# A two-helix minibinder against an integron-associated effector binding protein

A tryptophan on a helix is the landmark of this site, a broad aromatic side chain among arginines, histidines and acidic residues. The target is a bacterial integron-associated effector binding protein domain-containing protein, and the binder is a 64-residue minibinder. All structures and changes in binding described here were computed, and none was checked by measurement.

Target sequence: MEKEVYILASVRTNNFTDDALQDKIRAVWHTAREKNDGGMLYGIYHDYESDYRGDYTLSVATTSPISDDVIALPQATYTTYITSAPHIFDTWESIWQRESEGSINRAYTIDFERYLEDGRVEIFVAFK

Starting binder sequence: SKEEKLKQLKKLSRQFNNQVDFHIDVIIDLIKRGASGKAVEQALKDLEEMIDIYSKKFKKIIKQ

Predicted structure:
Amino acid sequence: MEKEVYILASVRTNNFTDDALQDKIRAVWHTAREKNDGGMLYGIYHDYESDYRGDYTLSVATTSPISDDVIALPQATYTTYITSAPHIFDTWESIWQRESEGSINRAYTIDFERYLEDGRVEIFVAFK
Amino acid sequence: SKEEKLKQLKKLSRQFNNQVDFHIDVIIDLIKRGASGKAVEQALKDLEEMIDIYSKKFKKIIKQ
Repeated sequence: MEKEVYILASVRTNNFTDDALQDKIRAVWHTAREKNDGGMLYGIYHDYESDYRGDYTLSVATTSPISDDVIALPQATYTTYITSAPHIFDTWESIWQRESEGSINRAYTIDFERYLEDGRVEIFVAFK
Repeated sequence: SKEEKLKQLKKLSRQFNNQVDFHIDVIIDLIKRGASGKAVEQALKDLEEMIDIYSKKFKKIIKQ
């Protein structure tokens, strides 16, 4: 796992109040894929306003050093969830449900998704 | 209510269309990079599974 990655595109949104949420997510990934030259792609959630109900920035980044916009992945305690592209949204909803029930304590520093070539998506959620 | 059901359907339709584009972009990228036949096959299975997931979600809203 890389210590730092190179941001290709970013967007600010809110999962619950932004009517353009899905369009923004689609566009940021599309832009990043057009710029990427074959490096592994990361979805990075950062600059949280509050918890999962607040505003956040989604940055799509690559392992290829083709951008001056570098972000460091923190050395934090992560819980890793293994999922796939069709199930990413349901996986996040499950995380939010457990959080709302008091079952997990998220740090809200930086969380990220690694998109593996075999179709797996690894979601890293930072804990306190 | 009828209004809430219609709102849910419109939201889900936007989500579905964006997921279709996302999965197609994955497949296009794999082909451009010369990825293995196994990687492309997995991306096609993911697309099919995503479609099945959304079909079930649409049915659930309609049956409310």

The binder's first helix ran along the target's Gln22, Arg26, Trp29, His30 and Arg33, while its second lay against the target's Pro86, His87 and Asp90. Each mutant was built on and compared with the best design so far, called the reference. Replacements always refer to the binder.

## Along the first helix

D29I+A39N was predicted to be unfavorable for binding. The binder's Asp29 had formed a salt bridge with the target's Arg33, whereas isoleucine only rested against it. Position 39, on the second helix, hardly reached the target's Glu117 as either alanine or asparagine. The binder's Phe22 and Asp25 picked up contacts with the target's Arg33, but its Gln15 and Asn18 lost some farther along, suggesting that the helix had shifted.

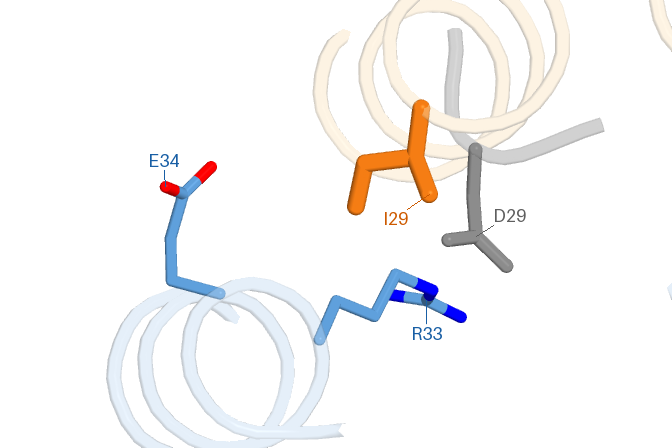
D29I is shown near the target's Arg33 and Glu34, with the old side chain gray, the new one orange and target residues blue. Throughout, dashed lines are the polar contacts of just the one model drawn; some don't hold up in repeat predictions, and the text doesn't count them.

The Q15R+D29S mutant's modelled grip on the target was tighter than before, and it became the reference. The binder's longer Arg15 kept glutamine's contact with the target's Gln22 and also reached its Phe89. Ser29, like isoleucine, lay against the target's Arg33 without a salt bridge, so a better design did not require that ion pair. The extra reach at position 15 may have helped, but the two replacements were not separated.

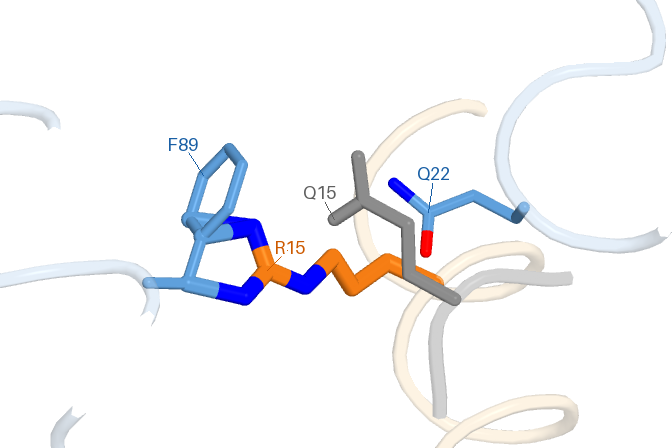
Q15R is shown with the target's Gln22 and Phe89.

With V26Y+R33S, predicted affinity fell sharply. The binder's Val26 had sat against the target's Arg33, and its own Arg33 against the target's Gly38. The mutant could not be placed reliably on the target, leaving no new contacts to interpret. Tyrosine may have been too large for valine's space, or serine too short to stand in for arginine.

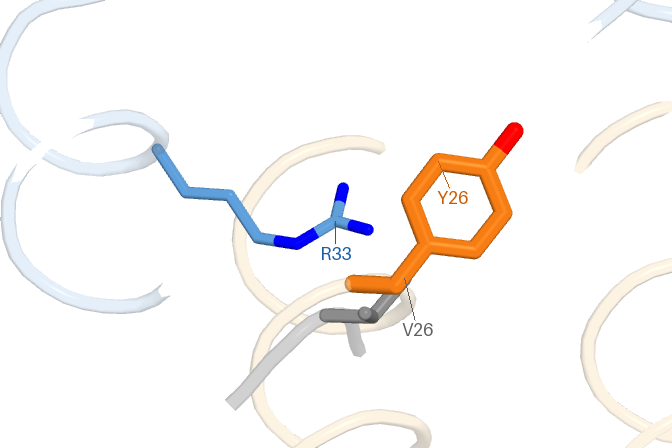
V26Y is shown with the target's Arg33.

R33K+Q42Y was a computed loss for binding. At binder position 33, lysine kept the positive charge but exchanged contact with the target's Gly38 for a hydrogen bond to the backbone of its Asn36. On the second helix, Gln42 had nestled against the target's Gly119, while tyrosine merely grazed the neighboring Glu117 and Asp118. Both replacements thus gave up a fit against glycine, whose lack of a side chain allows a close approach.

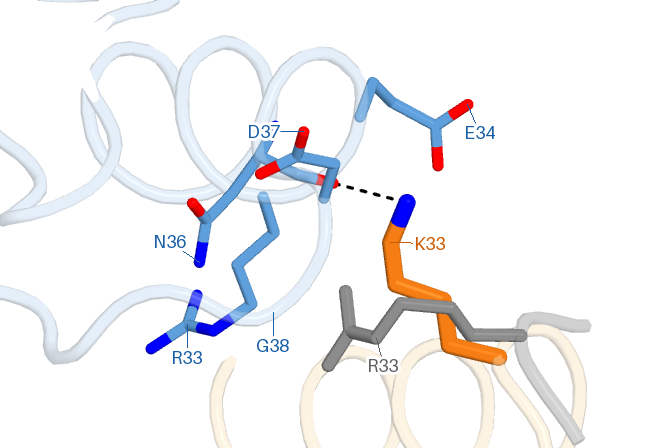
R33K is shown with the target's Arg33, Glu34, Asn36, Asp37 and Gly38.

Predicted binding strength for R15V+K32R was lower than for the reference. The binder's Val15 still touched the target's Gln22 and Phe89, and Arg32 made a salt bridge with the target's Glu34, which Lys32 had only brushed. The binder's Asn18 gained a backbone hydrogen bond to the target's Gln22, while its Asp25 lost packing against the target's His30. These contacts did not clearly explain the decline, though valine removed a positive charge near an acidic patch.

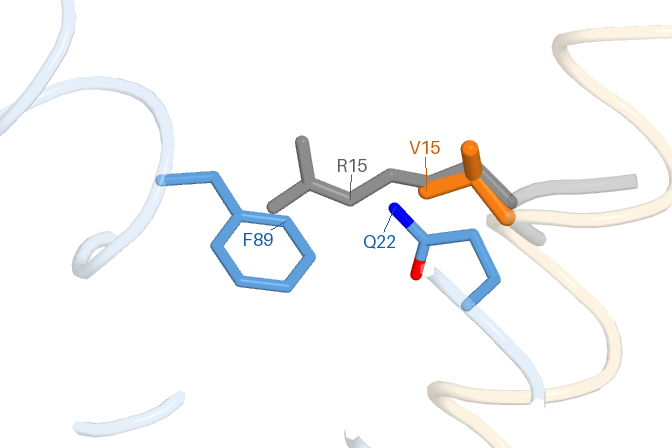
R15V is shown with the target's Gln22 and Phe89.

## The second helix and the center of the site

A43L was predicted to be strongly unfavorable for binding. The binder's Ala43 had made no consistent contact with the target, yet leucine there left the complex without a dependable arrangement. A residue can matter simply by being small: leucine may have crowded the approach to the target or disturbed the pairing of the binder's helices.

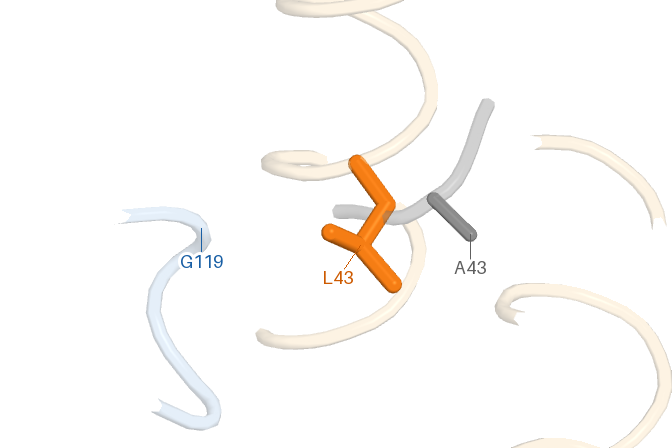
A43L is shown with the target's Gly119.

The M50Y mutant's computed grip was far looser than before. The binder's Met50 had lain against the target's Pro86, and with tyrosine no trustworthy bound structure emerged. Methionine is flexible and can mold itself around a proline ring, so a plausible reading is that the stiffer, wider tyrosine did not fit.

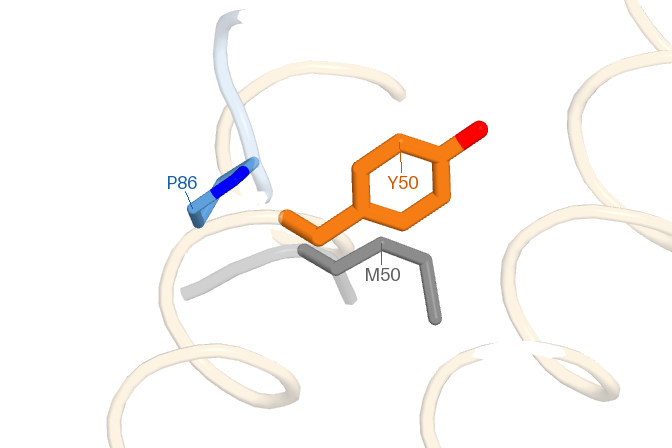
M50Y is shown with the target's Pro86.

When the binder was modified by F22W, its predicted affinity rose greatly, and this mutant became the reference. Phe22, on the first helix, had packed against the target's Trp29 and Arg33. Tryptophan kept the Trp29 contact and, in place of Arg33, reached the target's Ala85 and Tyr115. The larger ring system probably filled this hydrophobic space more completely, linking separate parts of the target. Because the replacement came alone, the gain could be assigned to it.

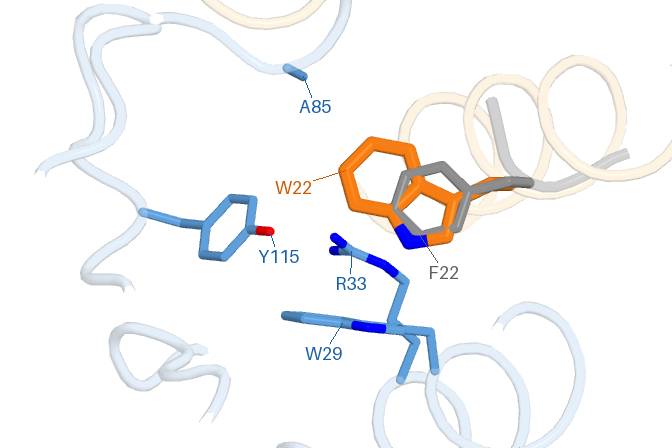
F22W is shown with the target's Trp29, Arg33, Ala85 and Tyr115.

E49Q was about neutral for predicted binding, and the reference kept glutamate. Both side chains at this binder position leaned on the target's Pro86 and hydrogen-bonded to its His87. Glutamine has much the same shape without the charge, which suggested that reach and hydrogen bonding mattered more here than acidity.

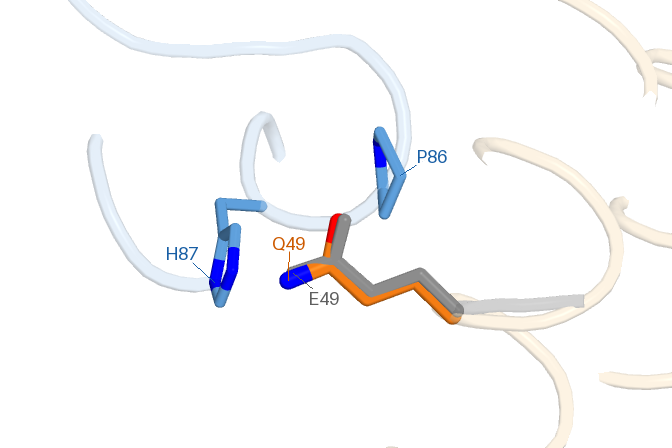
E49Q is shown with the target's Pro86 and His87.

## The acidic rim and the patch around the target's Pro86

Binding for R33E+K57R was computed to be weaker than for the reference. The binder's Glu33 still touched the target's Gly38, and Arg57 preserved lysine's salt bridge with the target's Asp90. Elsewhere, the binder's Arg15 lost the salt bridges it had by then formed with the target's Asp90 and Glu93, and its Gln42 left the target's Gly119. A negative charge near the target's Asp37 may have been unwelcome, or Arg57 may have competed with Arg15.

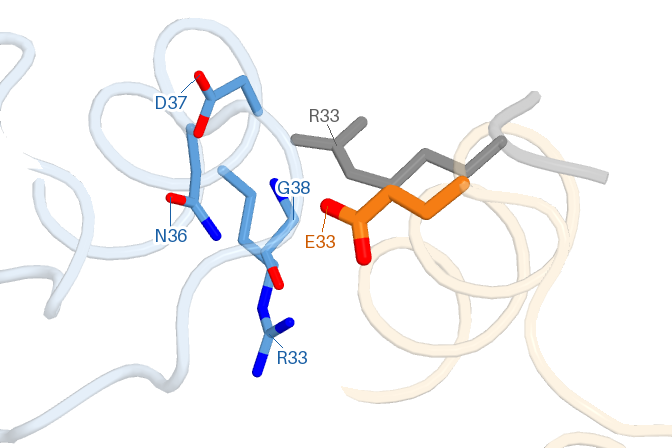
R33E is shown with the target's Arg33, Asn36, Asp37 and Gly38.

H23L+Y54A was unfavorable for modelled binding. The binder's His23 had touched the target's Ala85 and Pro86, but leucine reached only Ala85. Alanine at binder position 54 gave up tyrosine's glancing contact with the target's Phe89. The binder's Arg33 traded the target's Gly38 for a salt bridge with its Glu117, and the binder's Gln42 again lost its contact. Thinner packing at either replaced position could have been responsible.

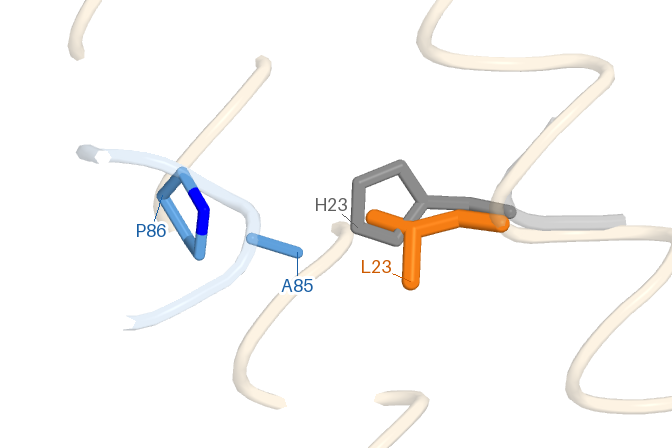
H23L is shown with the target's Ala85 and Pro86.

The H23Q+E49H mutant was predicted to hold the target more loosely than before. The binder's Gln23 lost the target's Pro86 and scarcely met its Ala85. His49 lay against the target's Pro86 and His87 but lacked the hydrogen bond that glutamate and glutamine had both made. The binder's Met50 gained contact with the target's Ala85, while its Arg15 and Gln42 lost the target's Asp90 and Gly119, respectively. Either the reduced packing or the missing hydrogen bond may have contributed.

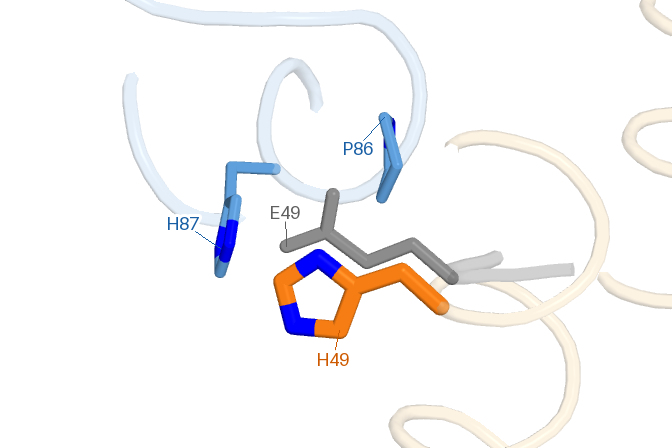
E49H is shown with the target's Pro86 and His87.

## The flanks of the interface

With R14K+V26A, computed affinity rose, and the mutant became the reference. The binder's Arg14 had only skimmed the target's Asp19 and Gln22, whereas lysine hydrogen-bonded to the backbone of Asp19 and formed a salt bridge with the target's Asp23. Ala26 largely withdrew from the target's Arg33, and the binder's Ser29 regained contact with that residue. Better charge pairing, extra room or both could account for the gain.

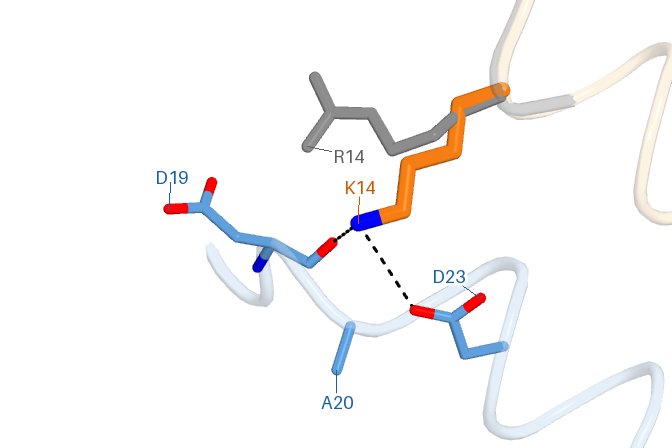
R14K is shown with the target's Asp19, Ala20 and Asp23.

R15K+D46Y was a large predicted loss for binding. The binder's Lys15 reproduced arginine's packing against the target's Gln22 and Phe89 and its salt bridge with Glu93. On the second helix, Asp46 had touched the target's Pro86, and tyrosine spread onto its Ser84 and Gly119 as well. However, the binder's Gln42 lost the target's Asp118 and Gly119, and its Ser29 lost the target's Arg33.

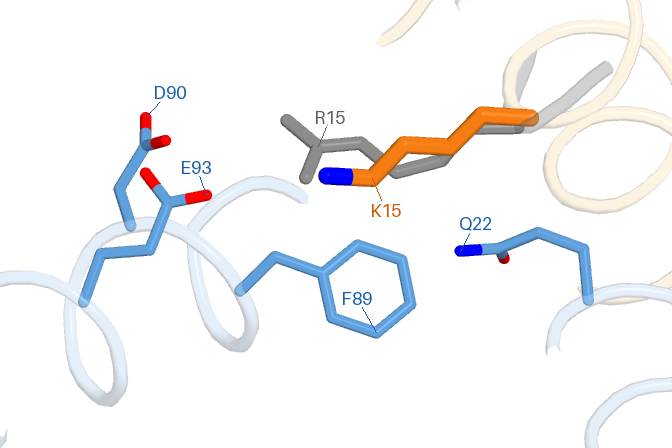
R15K is shown with the target's Gln22, Phe89, Asp90 and Glu93.

For D46Y alone, predicted binding strength was lower than for the reference. Tyrosine made the same broad contact and added a hydrogen bond to the backbone of the target's Gly119, yet the binder's Gln42 was again dislodged. The binder's Asp25 also swapped packing on the target's His30 for a salt bridge with its Arg26. Tyrosine apparently won its contacts at a neighbor's expense. The deeper loss in the preceding mutant suggested that lysine at position 15 carried its own cost, at least alongside Tyr46.

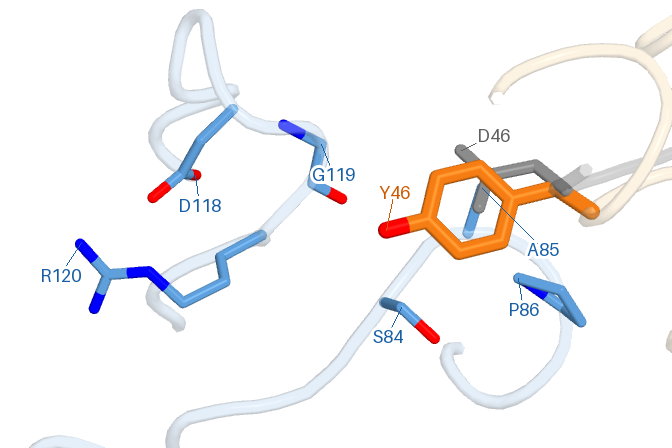
D46Y is shown with the target's Ser84, Ala85, Pro86, Asp118, Gly119 and Arg120.

D25Q+Q42N was computed to be very unfavorable for binding. The binder's Gln25 retained aspartate's packing and hydrogen bond with the target's His30. Asn42, one carbon shorter than glutamine, only grazed the target loop at Glu117, Asp118 and Gly119. The visible change lay at that loop, but losing the negative charge at position 25, near the target's arginines, could also have mattered.

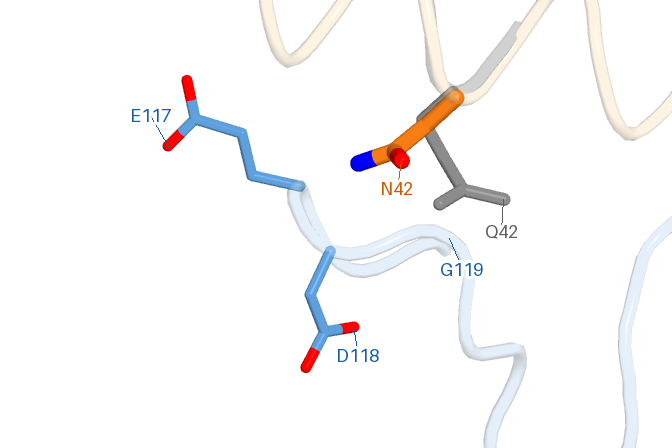
Q42N is shown with the target's Glu117, Asp118 and Gly119.

The K32R mutant's predicted grip was about the same as before, and lysine stayed. In this reference, the binder's Lys32 already formed a salt bridge with the target's Glu34, and arginine simply repeated it. That pointed to R15V as the likelier cause of the earlier R15V+K32R decline, although the backgrounds differed.

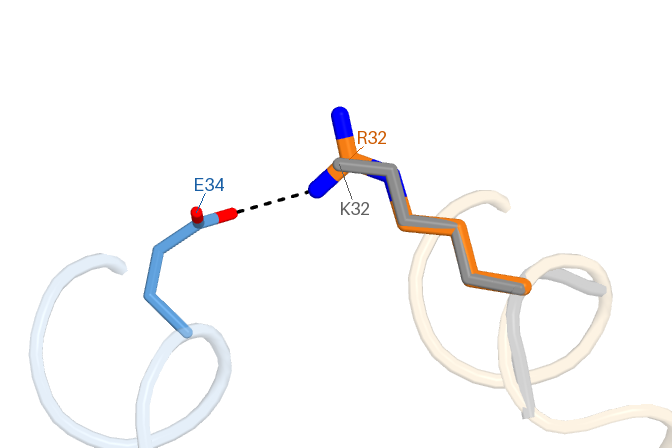
K32R is shown with the target's Glu34.

## What the target wants from a binder

The best design was the R14K+V26A mutant, which carried R14K+Q15R+F22W+V26A+D29S relative to the start. It was predicted to bind far better than the starting design, with a confidently modelled interface.

Final binder sequence: SKEEKLKQLKKLSKRFNNQVDWHIDAIISLIKRGASGKAVEQALKDLEEMIDIYSKKFKKIIKQ

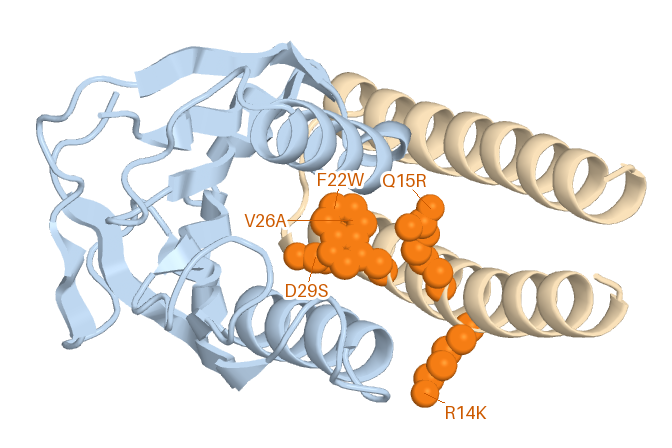
The whole final complex is shown with the target pale blue, the binder pale orange and the side chains that differ from the start as orange spheres.

Above all, the predictions favored tryptophan at binder position 22, against the target's Trp29, Ala85 and Tyr115, with Arg33 also in contact in the final model. Around it they favored positive side chains facing the target's acids: Lys14 toward Asp23, Arg15 toward Glu93, lysine or arginine at 32 toward Glu34, and Lys57 toward Asp90. Against the target's Pro86 and His87, they favored flexible Met50 and a hydrogen-bonding glutamate or glutamine at 49.

On evidence from paired replacements, they also favored small residues at binder positions 26 and 29, and keeping His23, Asp25, Arg33 and a glutamine at 42 long enough to reach the target's Gly119 loop. The clearest thing to avoid was added bulk on the second helix, where leucine at 43 and tyrosine at 46 or 50 each weakened predicted binding on its own.